# A minibinder for lactoylglutathione lyase, substitution by substitution

We start with a helical minibinder of 86 residues that rests its third and fourth helices against lactoylglutathione lyase from Methanocorpusculum. All the structures and binding effects we discuss are inferred by computation, and none has been measured.

Target sequence: MQFRMIHNNINVLDLNRSMNFYAEALGLFEVKRIVPESGDVTIVFLGDGRSDHKLELTQITGRTEPYEPGDNGRHLAFSTDDFHRSLEKHQKMGCVKSVNKASGFYYLEDPDGYTVEILPIGRG

Starting design: MSPEEQLKEILAEVEDLKGISAAEMDSTLARAVALAEEARRQGASDSVRNMGNAVANIREEVRRGRGDVTKELIVRVLKQLLRLLN

Structure prediction before any mutation:
């Protein structure tokens, strides 16, 4: 019996806002969309064209209350081939949450308050 | 010819290649960016715009001489752009 890691989900208040954030910050793009007949959710899967893993964005129809990220005990990580330029870009976008100079990584905060980790290639 | 039809032709050309040179990658990706921009001017979605920008970013990696762009990546992103145009 085999299992594969294929995606993780985050719930978002505004699907287009999140899609545009991940496209600008990380170069992700829509690879799949699900709009059930019920109309109670819209789901978009984002990919990078390179890995098989997808980021699933779920928008619940009519929800306006912010989601709680909890204790920030989980995050999704991305590697970059140009760590210093990516940090400058993300600082200019205003989405850098914190920089860990001692360990050589930094965190982003997405529009809903979810943490994203950025590392150089060969780390993590 | 519509952006969709032109993109189908580009895909057929690329898929027929046994290998793809950096010059062919650059030319192919430039044509795809132009089609995405035309589609955007015709009212295409944010998903099409974001996909077009992703293609442009890959083209810039090719032009900078970064060696991790492959035929398979190009085919995959062109197919996704085509899917989003439909």
């Amino acid at each position: 019996m085999q299992f594969r890691m294929i995606h993780n989900n985050i719930n978002v208040l505004d699907l287009n806002r999140s899609m545009n954030f991940y496209a600008e910050a990380l170069g992700l793009f829509e690879v799949k969309r699900i709009v059930p007949e019920s109309g109670d959710v819209t789901i978009v899967f984002l990919g990078d064209g390179r890995s098989d893993h997808k980021l699933e964005l779920t928008q619940i129809t009519g929800r306006t209350e912010p989601y709680e990220p909890g204790d920030n005990g989980r995050h999704l990580a991305f590697s970059t081939d140009d760590f210093h330029r990516s940090l400058e870009k993300h600082q200019k976008m205003g989405c850098v949450k914190s920089v860990n100079k001692a360990s050589g990584f930094y965190y982003l905060e997405d529009p809903d308050g979810y943490t994203v980790e950025i590392l150089p290639i060969g780390r993590g | 010819m519509s952006p969709e039809e032109q993109l189908k032709e580009i895909l057929a050309e690329v898929e027929d290649l046994k290998g793809i040179s950096a010059a062919e990658m650059d030319s192919t990706l430039a044509r795809a960016v132009a089609l995405a921009e035309e589609a955007r001017r015709q009212g295409a979605s944010d998903s099409v715009r974001n996909m077009g920008n992703a293609v442009a970013n890959i083209r810039e990696e090719v032009r900078r001489g970064r060696g991790d762009v492959t035929k398979e990546l190009i085919v995959r992103v062109l197919k996704q752009l085509l899917r989003l145009l439909n």

In the middle of the site, the target's Phe29 is surrounded by binder residues Met51, Ala54, Val77 and Gln80. Next door, target Glu30 meets the binder's Ser47, Gln80 and Leu84. To one side, binder Asp46, Arg49 and Asn50 hydrogen bond to Asn20 on a target helix. Elsewhere, binder Leu73 and Arg76 lie against the target loop carrying Gly49 and Arg50, while binder Glu61, Arg64 and Arg66 face the target's charged Asp81, Asp82 and Arg85.

Each round is built on, and compared with, the best design so far, which we call the reference.

## Round 1: Met51→Ile

We begin in helix 3 with Met51→Ile, and the modelled interaction gets much weaker. Methionine rests against target Phe29, whereas the variant cannot be placed reliably on the target. Isoleucine is also hydrophobic, though shorter and branched, and the contacts alone don't explain why it fares so poorly in this sequence. We keep the starting design.

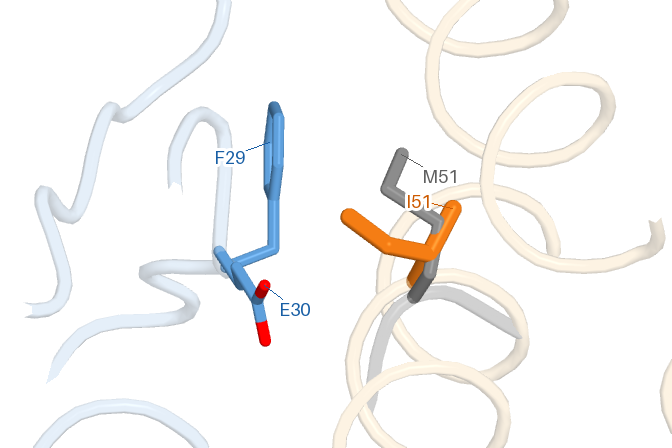
Met51→Ile laid onto the reference pose, with the old side chain in gray, the new one in orange, and target Phe29 and Glu30 in blue. These views use one predicted model apiece and draw its polar contacts as dashes; the text follows the consensus of the predictions, so the two can differ.

## Round 2: Ser47→Arg and Leu73→Phe

Ser47→Arg in helix 3, together with Leu73→Phe in helix 4, is predicted to diminish binding sharply. The serine hydrogen bonds to target Glu30, and the leucine leans on target Gly49 and Arg50. With the replacements, no convincing complex forms. Both are bulkier, so crowding is plausible, but we can't say which is responsible.

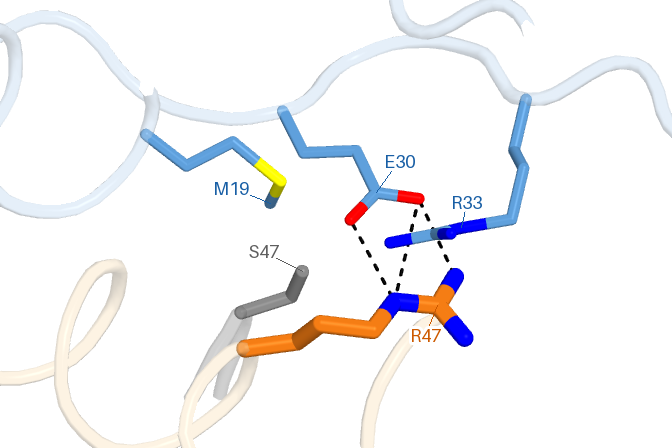
Ser47→Arg beside target Met19, Glu30 and Arg33.

## Round 3: Asp46→Glu and Leu73→Phe

Now Leu73→Phe comes with Asp46→Glu in helix 3, and the variant is expected to be a far weaker binder. Its position on the target is unresolved. Glutamate keeps the aspartate's charge but reaches farther, which could disturb the hydrogen bond to target Asn20. The phenylalanine could equally be at fault.

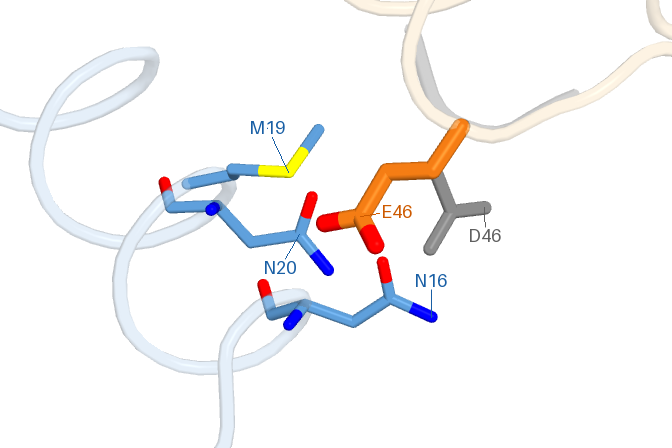
Asp46→Glu overlaid on the reference pose, near target Asn16, Met19 and Asn20.

## Round 4: Glu61→Gln

Glu61→Gln, farther along helix 3, is predicted to be strongly deleterious. The glutamate sits near target Asp81, another negative charge, so you might expect a neutral amide to bring relief. Instead, the binder no longer finds a dependable pose. That contact doesn't account for the result, and it cautions us against judging a charge by a single neighbor.

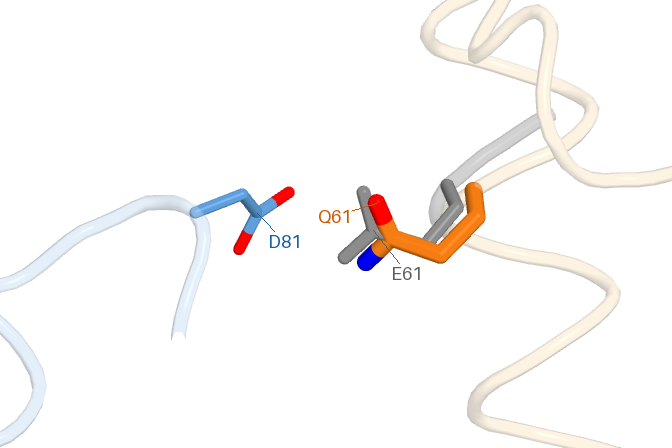
Glu61→Gln set on the reference pose, with target Asp81.

## Round 5: Asn50→Ser

With Asn50→Ser in helix 3, the design is predicted to bind much more weakly. The asparagine hydrogen bonds to target Asn20 and nestles against target Ala23. Serine is polar too, but may be too short to do both jobs. We have no trustworthy pose of the variant in which to check.

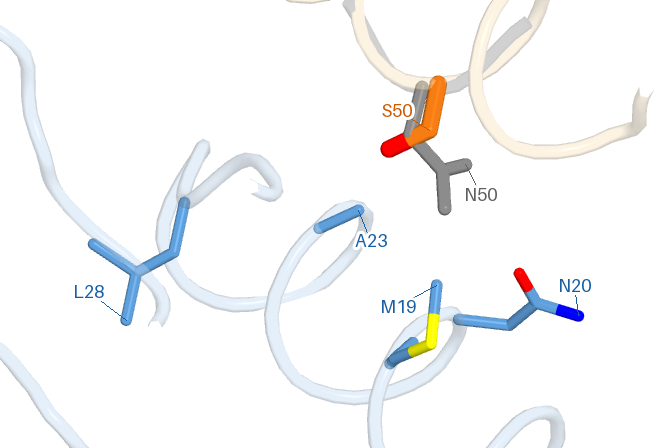
Asn50→Ser superimposed on the reference pose, among target Met19, Asn20, Ala23 and Leu28.

## Round 6: Asp46→Glu and Arg76→Val

Pair Asp46→Glu with Arg76→Val in helix 4, and the modelled interaction gets far weaker. The arginine lies along target Gly49 and hydrogen bonds to its backbone, a bond that valine's side chain cannot make. The aspartate's link to target Asn20 may suffer as well. The variant's placement is uncertain, and we can't separate the two effects.

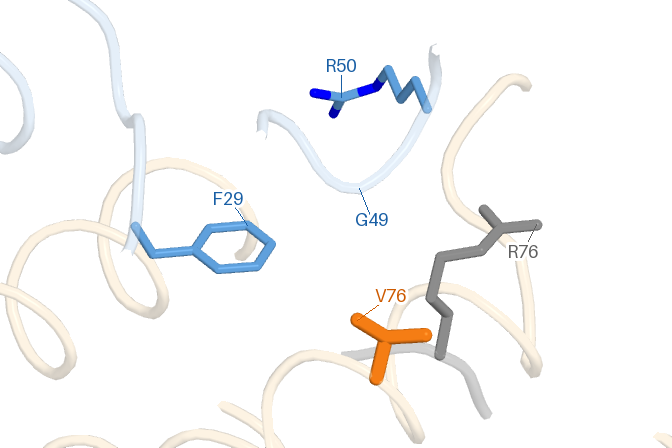
Arg76→Val with target Phe29, Gly49 and Arg50.

## Round 7: Arg76→Glu and Arg83→Val

Arg76→Glu and Arg83→Val, both in helix 4, are together predicted to diminish binding greatly. No clear binding mode remains. Glutamate cannot donate the hydrogen bond that binder Arg76 gives the backbone of target Gly49, while binder Arg83 only grazes target Val31. That makes position 76 the likelier cause, although the pair also makes the whole helix more negative.

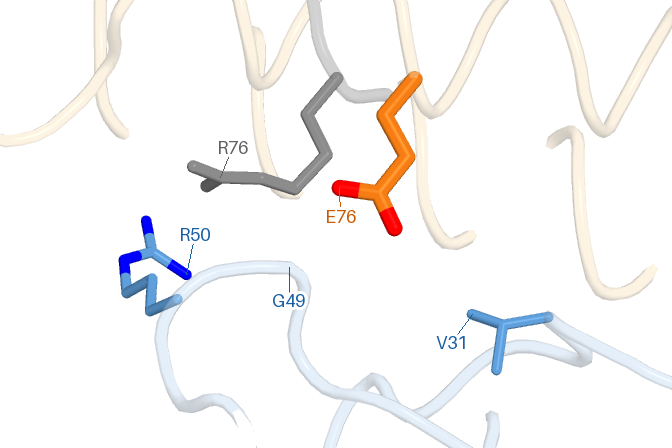
Arg76→Glu near target Val31, Gly49 and Arg50.

## Round 8: Asn50→Tyr

Asn50→Tyr is expected to make a much weaker binder. A large aromatic ring replaces the compact amide that meets target Asn20 and Ala23, and the complex is left poorly defined. Since the smaller serine also fares badly, we can infer that this spot suits asparagine's particular size and hydrogen bonding. The starting design is still our reference.

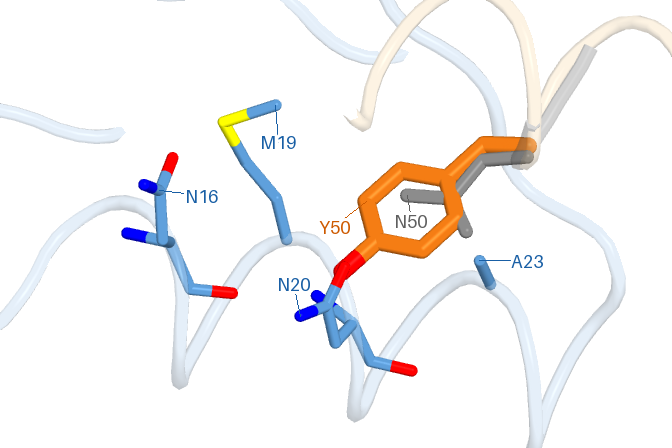
Asn50→Tyr placed on the reference pose, alongside target Asn16, Met19, Asn20 and Ala23.

## Round 9: Arg64→Glu

Arg64→Glu, near the end of helix 3, is predicted to boost binding. The old arginine holds its positive charge close to target Arg85, and the new glutamate forms a salt bridge with that same residue. Turning a repulsion into an attraction is the likely explanation. This variant becomes the reference.

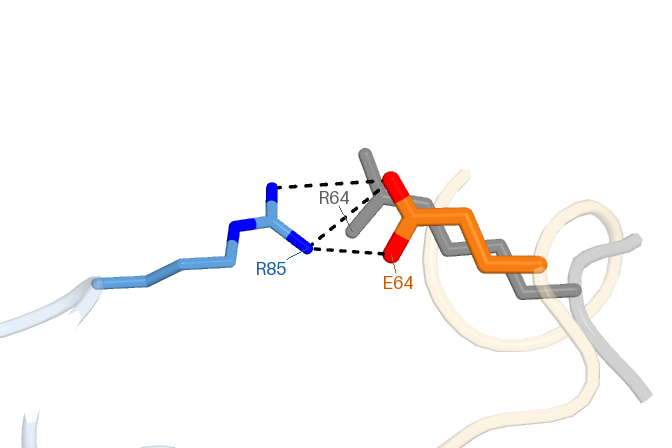
Arg64→Glu facing target Arg85.

## Round 10: Gln80→Met

With Gln80→Met in helix 4, the design is predicted to bind far more weakly. Glutamine touches target Phe29, Glu30 and Val31, and hydrogen bonds to the backbone of that glutamate. Methionine still lies against Phe29 and Val31 but loses Glu30, hydrogen bond included. Hydrophobic contact alone seems insufficient along this target strand, so we keep the glutamine.

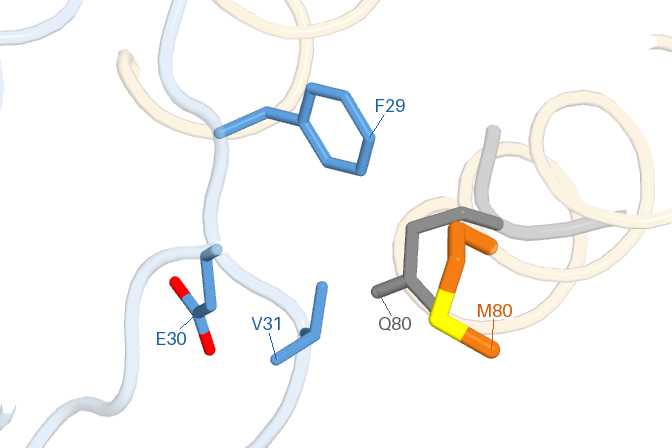
Gln80→Met against target Phe29, Glu30 and Val31.

## Round 11: Glu64→Gln and Leu84→Gly

Glu64→Gln combined with Leu84→Gly in helix 4 is predicted to be highly deleterious. The first removes the charge that pairs with target Arg85. The second removes a side chain resting on target Glu30, and glycine also tends to loosen helices. Either could explain why the variant has no settled pose, and we carry neither forward.

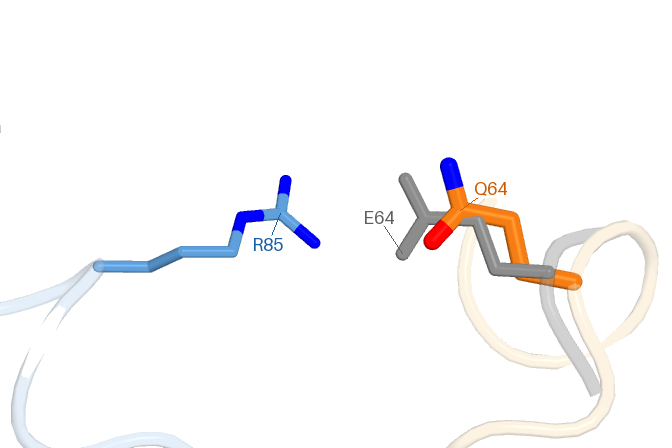
Glu64→Gln laid over the reference pose, next to target Arg85.

## Round 12: Met51→Ile

We return to Met51→Ile, now with Glu64 in the binder, and the modelled interaction gets stronger. Isoleucine keeps the contact with target Phe29, and elsewhere binder Arg76 gains a hydrogen bond to the backbone of target Arg50.

Compare this with round 1: only binder position 64 differs, yet the outcome reverses. Perhaps the better charge match steadies the complex enough for a change in packing to pay off. Ile51 joins Glu64 in the reference.

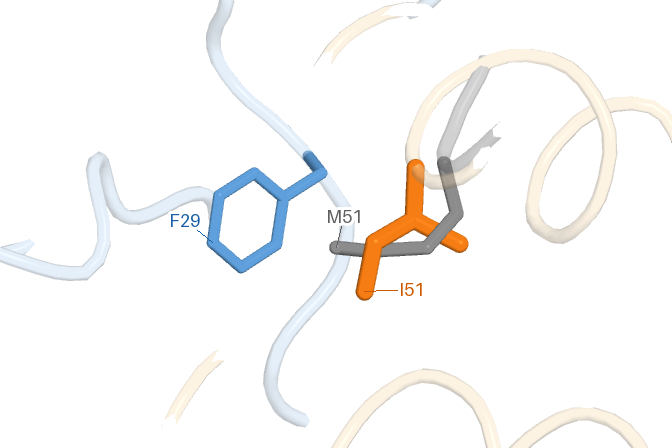
Met51→Ile beside target Phe29.

## Round 13: Asp46→His and Arg49→Tyr

Asp46→His and Arg49→Tyr, a turn apart on helix 3, are predicted to diminish binding severely. Both original residues hydrogen bond to target Asn20, and without them the binder cannot be positioned with any certainty. The new rings can form hydrogen bonds, but may be too rigid to reproduce that geometry. We can't apportion the loss, and the reference stands.

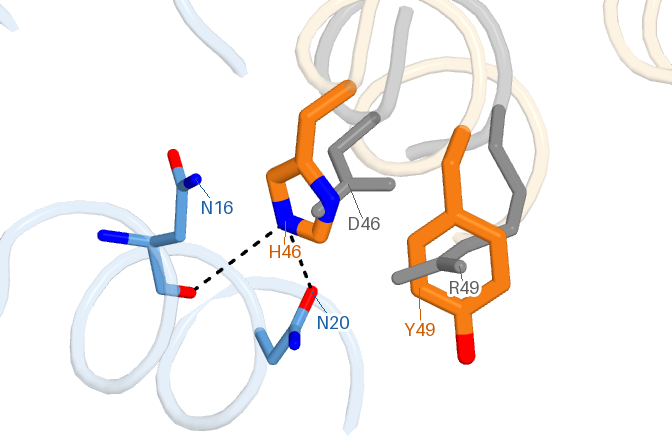
Asp46→His and Arg49→Tyr with target Asn16 and Asn20.

## Round 14: Asp46→Glu and Ser47→Arg

The variant carrying Asp46→Glu and Ser47→Arg is expected to be a much weaker binder. The short side chains that hydrogen bond to target Asn20 and Glu30 both grow longer, and no reliable pose emerges. Each substitution has now fared poorly with different partners, which suggests limited room here, though neither has been tested alone.

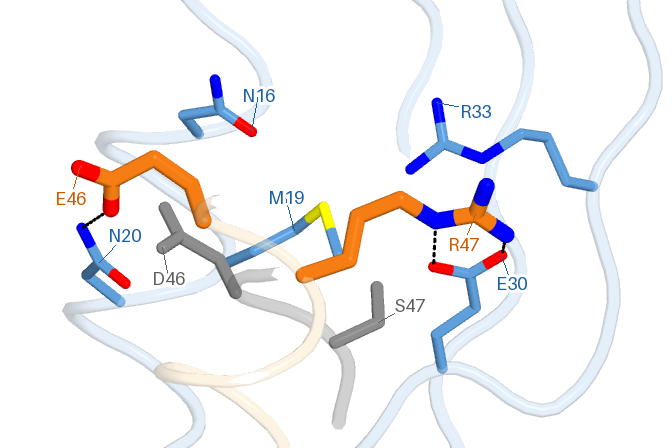
Ser47→Arg and Asp46→Glu amid target Asn16, Met19, Asn20, Glu30 and Arg33.

## Round 15: Arg66→Gly

Arg66→Gly, in the loop between helices 3 and 4, makes the modelled interaction far weaker. Although the arginine is near the target's positive Arg85, it also hydrogen bonds to the backbone of target Asp81 and lies against target Asp82 in a salt bridge. Glycine gives up that side chain and adds flexibility, either of which might leave the pose so uncertain. The arginine stays.

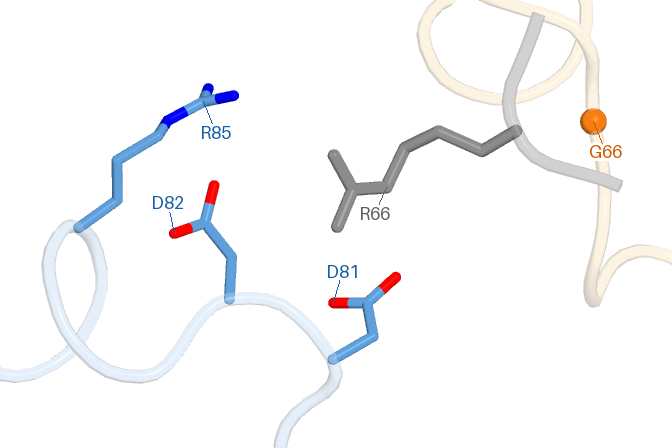
Arg66→Gly mapped onto the reference pose, with target Asp81, Asp82 and Arg85.

## Round 16: Val55→Ile and Gln80→Asn

With Val55→Ile in helix 3 and Gln80→Asn in helix 4, the design is predicted to bind more tightly. The shorter asparagine no longer presses against target Glu30, but unlike methionine it preserves the hydrogen bond to that residue's backbone. It also still touches target Phe29 and Val31.

Binder position 55 makes no consistent target contact before or after, so any effect there is probably indirect. The contacts don't reveal the source of the gain, and both substitutions enter the reference together.

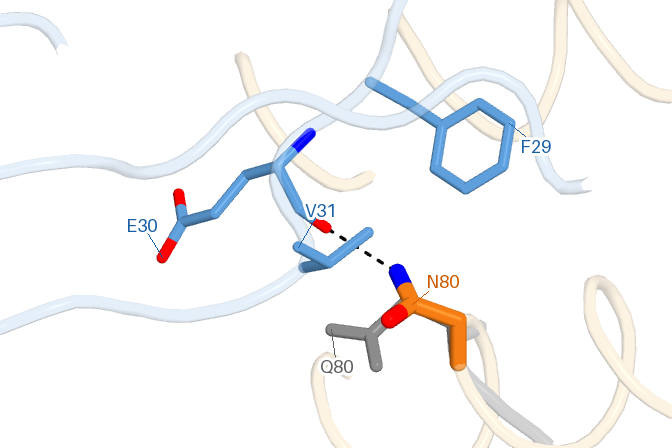
Gln80→Asn alongside target Phe29, Glu30 and Val31.

## Round 17: Ser47→Val

Ser47→Val is predicted to be strongly deleterious. Serine tucks against target Glu30 and hydrogen bonds to it, whereas the valine variant has no well-defined place on the target. Valine lacks the hydroxyl and brings a branched, nonpolar group toward a charged residue, so both polarity and size may matter. We keep the serine.

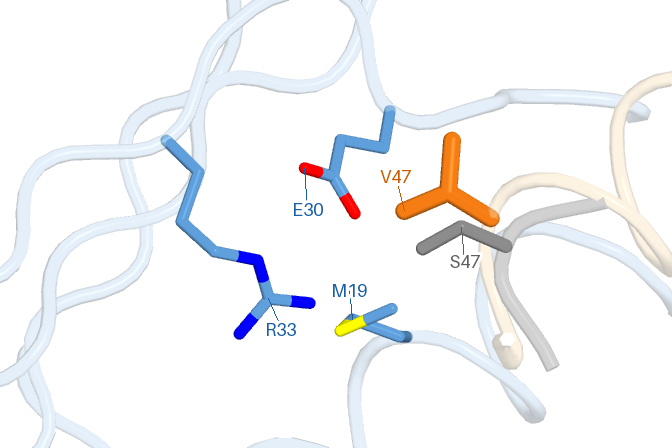
Ser47→Val overlaid on the reference pose, near target Met19, Glu30 and Arg33.

## The resulting design

The best of the series is the round 16 variant, carrying Met51→Ile, Val55→Ile, Arg64→Glu and Gln80→Asn. It is predicted to bind far more tightly than the starting design, and its interface is modelled with confidence.

Final design: MSPEEQLKEILAEVEDLKGISAAEMDSTLARAVALAEEARRQGASDSVRNIGNAIANIREEVREGRGDVTKELIVRVLKNLLRLLN

Its charged contacts differ from those we began with. Binder Glu61 and Asp68 form salt bridges with target Arg50, and binder Arg76 forms one with target Asp52. The bridge from binder Glu64 to target Arg85 no longer appears, and binder Arg66 remains near that arginine without its earlier acidic partners. We should therefore treat individual pairings in this region with caution.

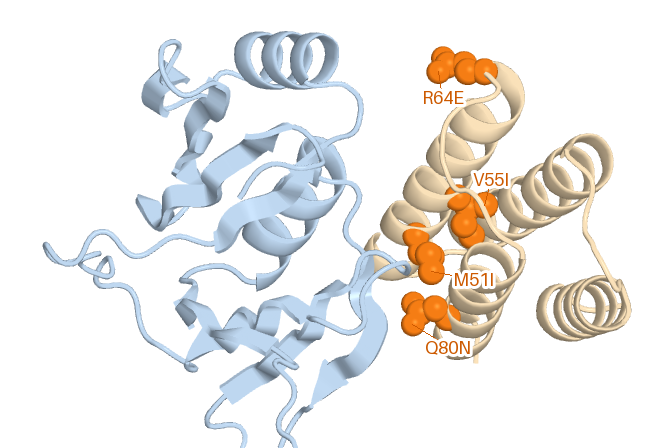
The whole final complex, with the target in pale blue, the binder in pale orange, and side chains that differ from the start as orange spheres.

## What this target wants from a binder

The predictions favor a hydrophobic center with closely fitted polar contacts around it. Binder Ile51, Ala54 and Val77 cover target Phe29, although isoleucine is favored only in the background containing binder Glu64. Binder position 80 does best with an amide that reaches the backbone of target Glu30, while the binder's small, polar Ser47 and nonpolar Leu84 meet the same residue.

Around target Asn20, the predictions favor keeping binder Asp46, Arg49 and Asn50, with the most direct evidence for the asparagine. Against the target's Gly49 and Arg50, they favor binder Leu73 for packing and Arg76 as a hydrogen bond donor, though these are only tested in paired substitutions. At the charged edge, they favor glutamates at binder positions 61 and 64 and arginine at 66.

What they disfavor is trading hydrogen bonding side chains for nonpolar ones, putting bulky groups in the polar stretch of helix 3, cutting contact residues back to glycine, and pointing a positive charge from binder position 64 at target Arg85.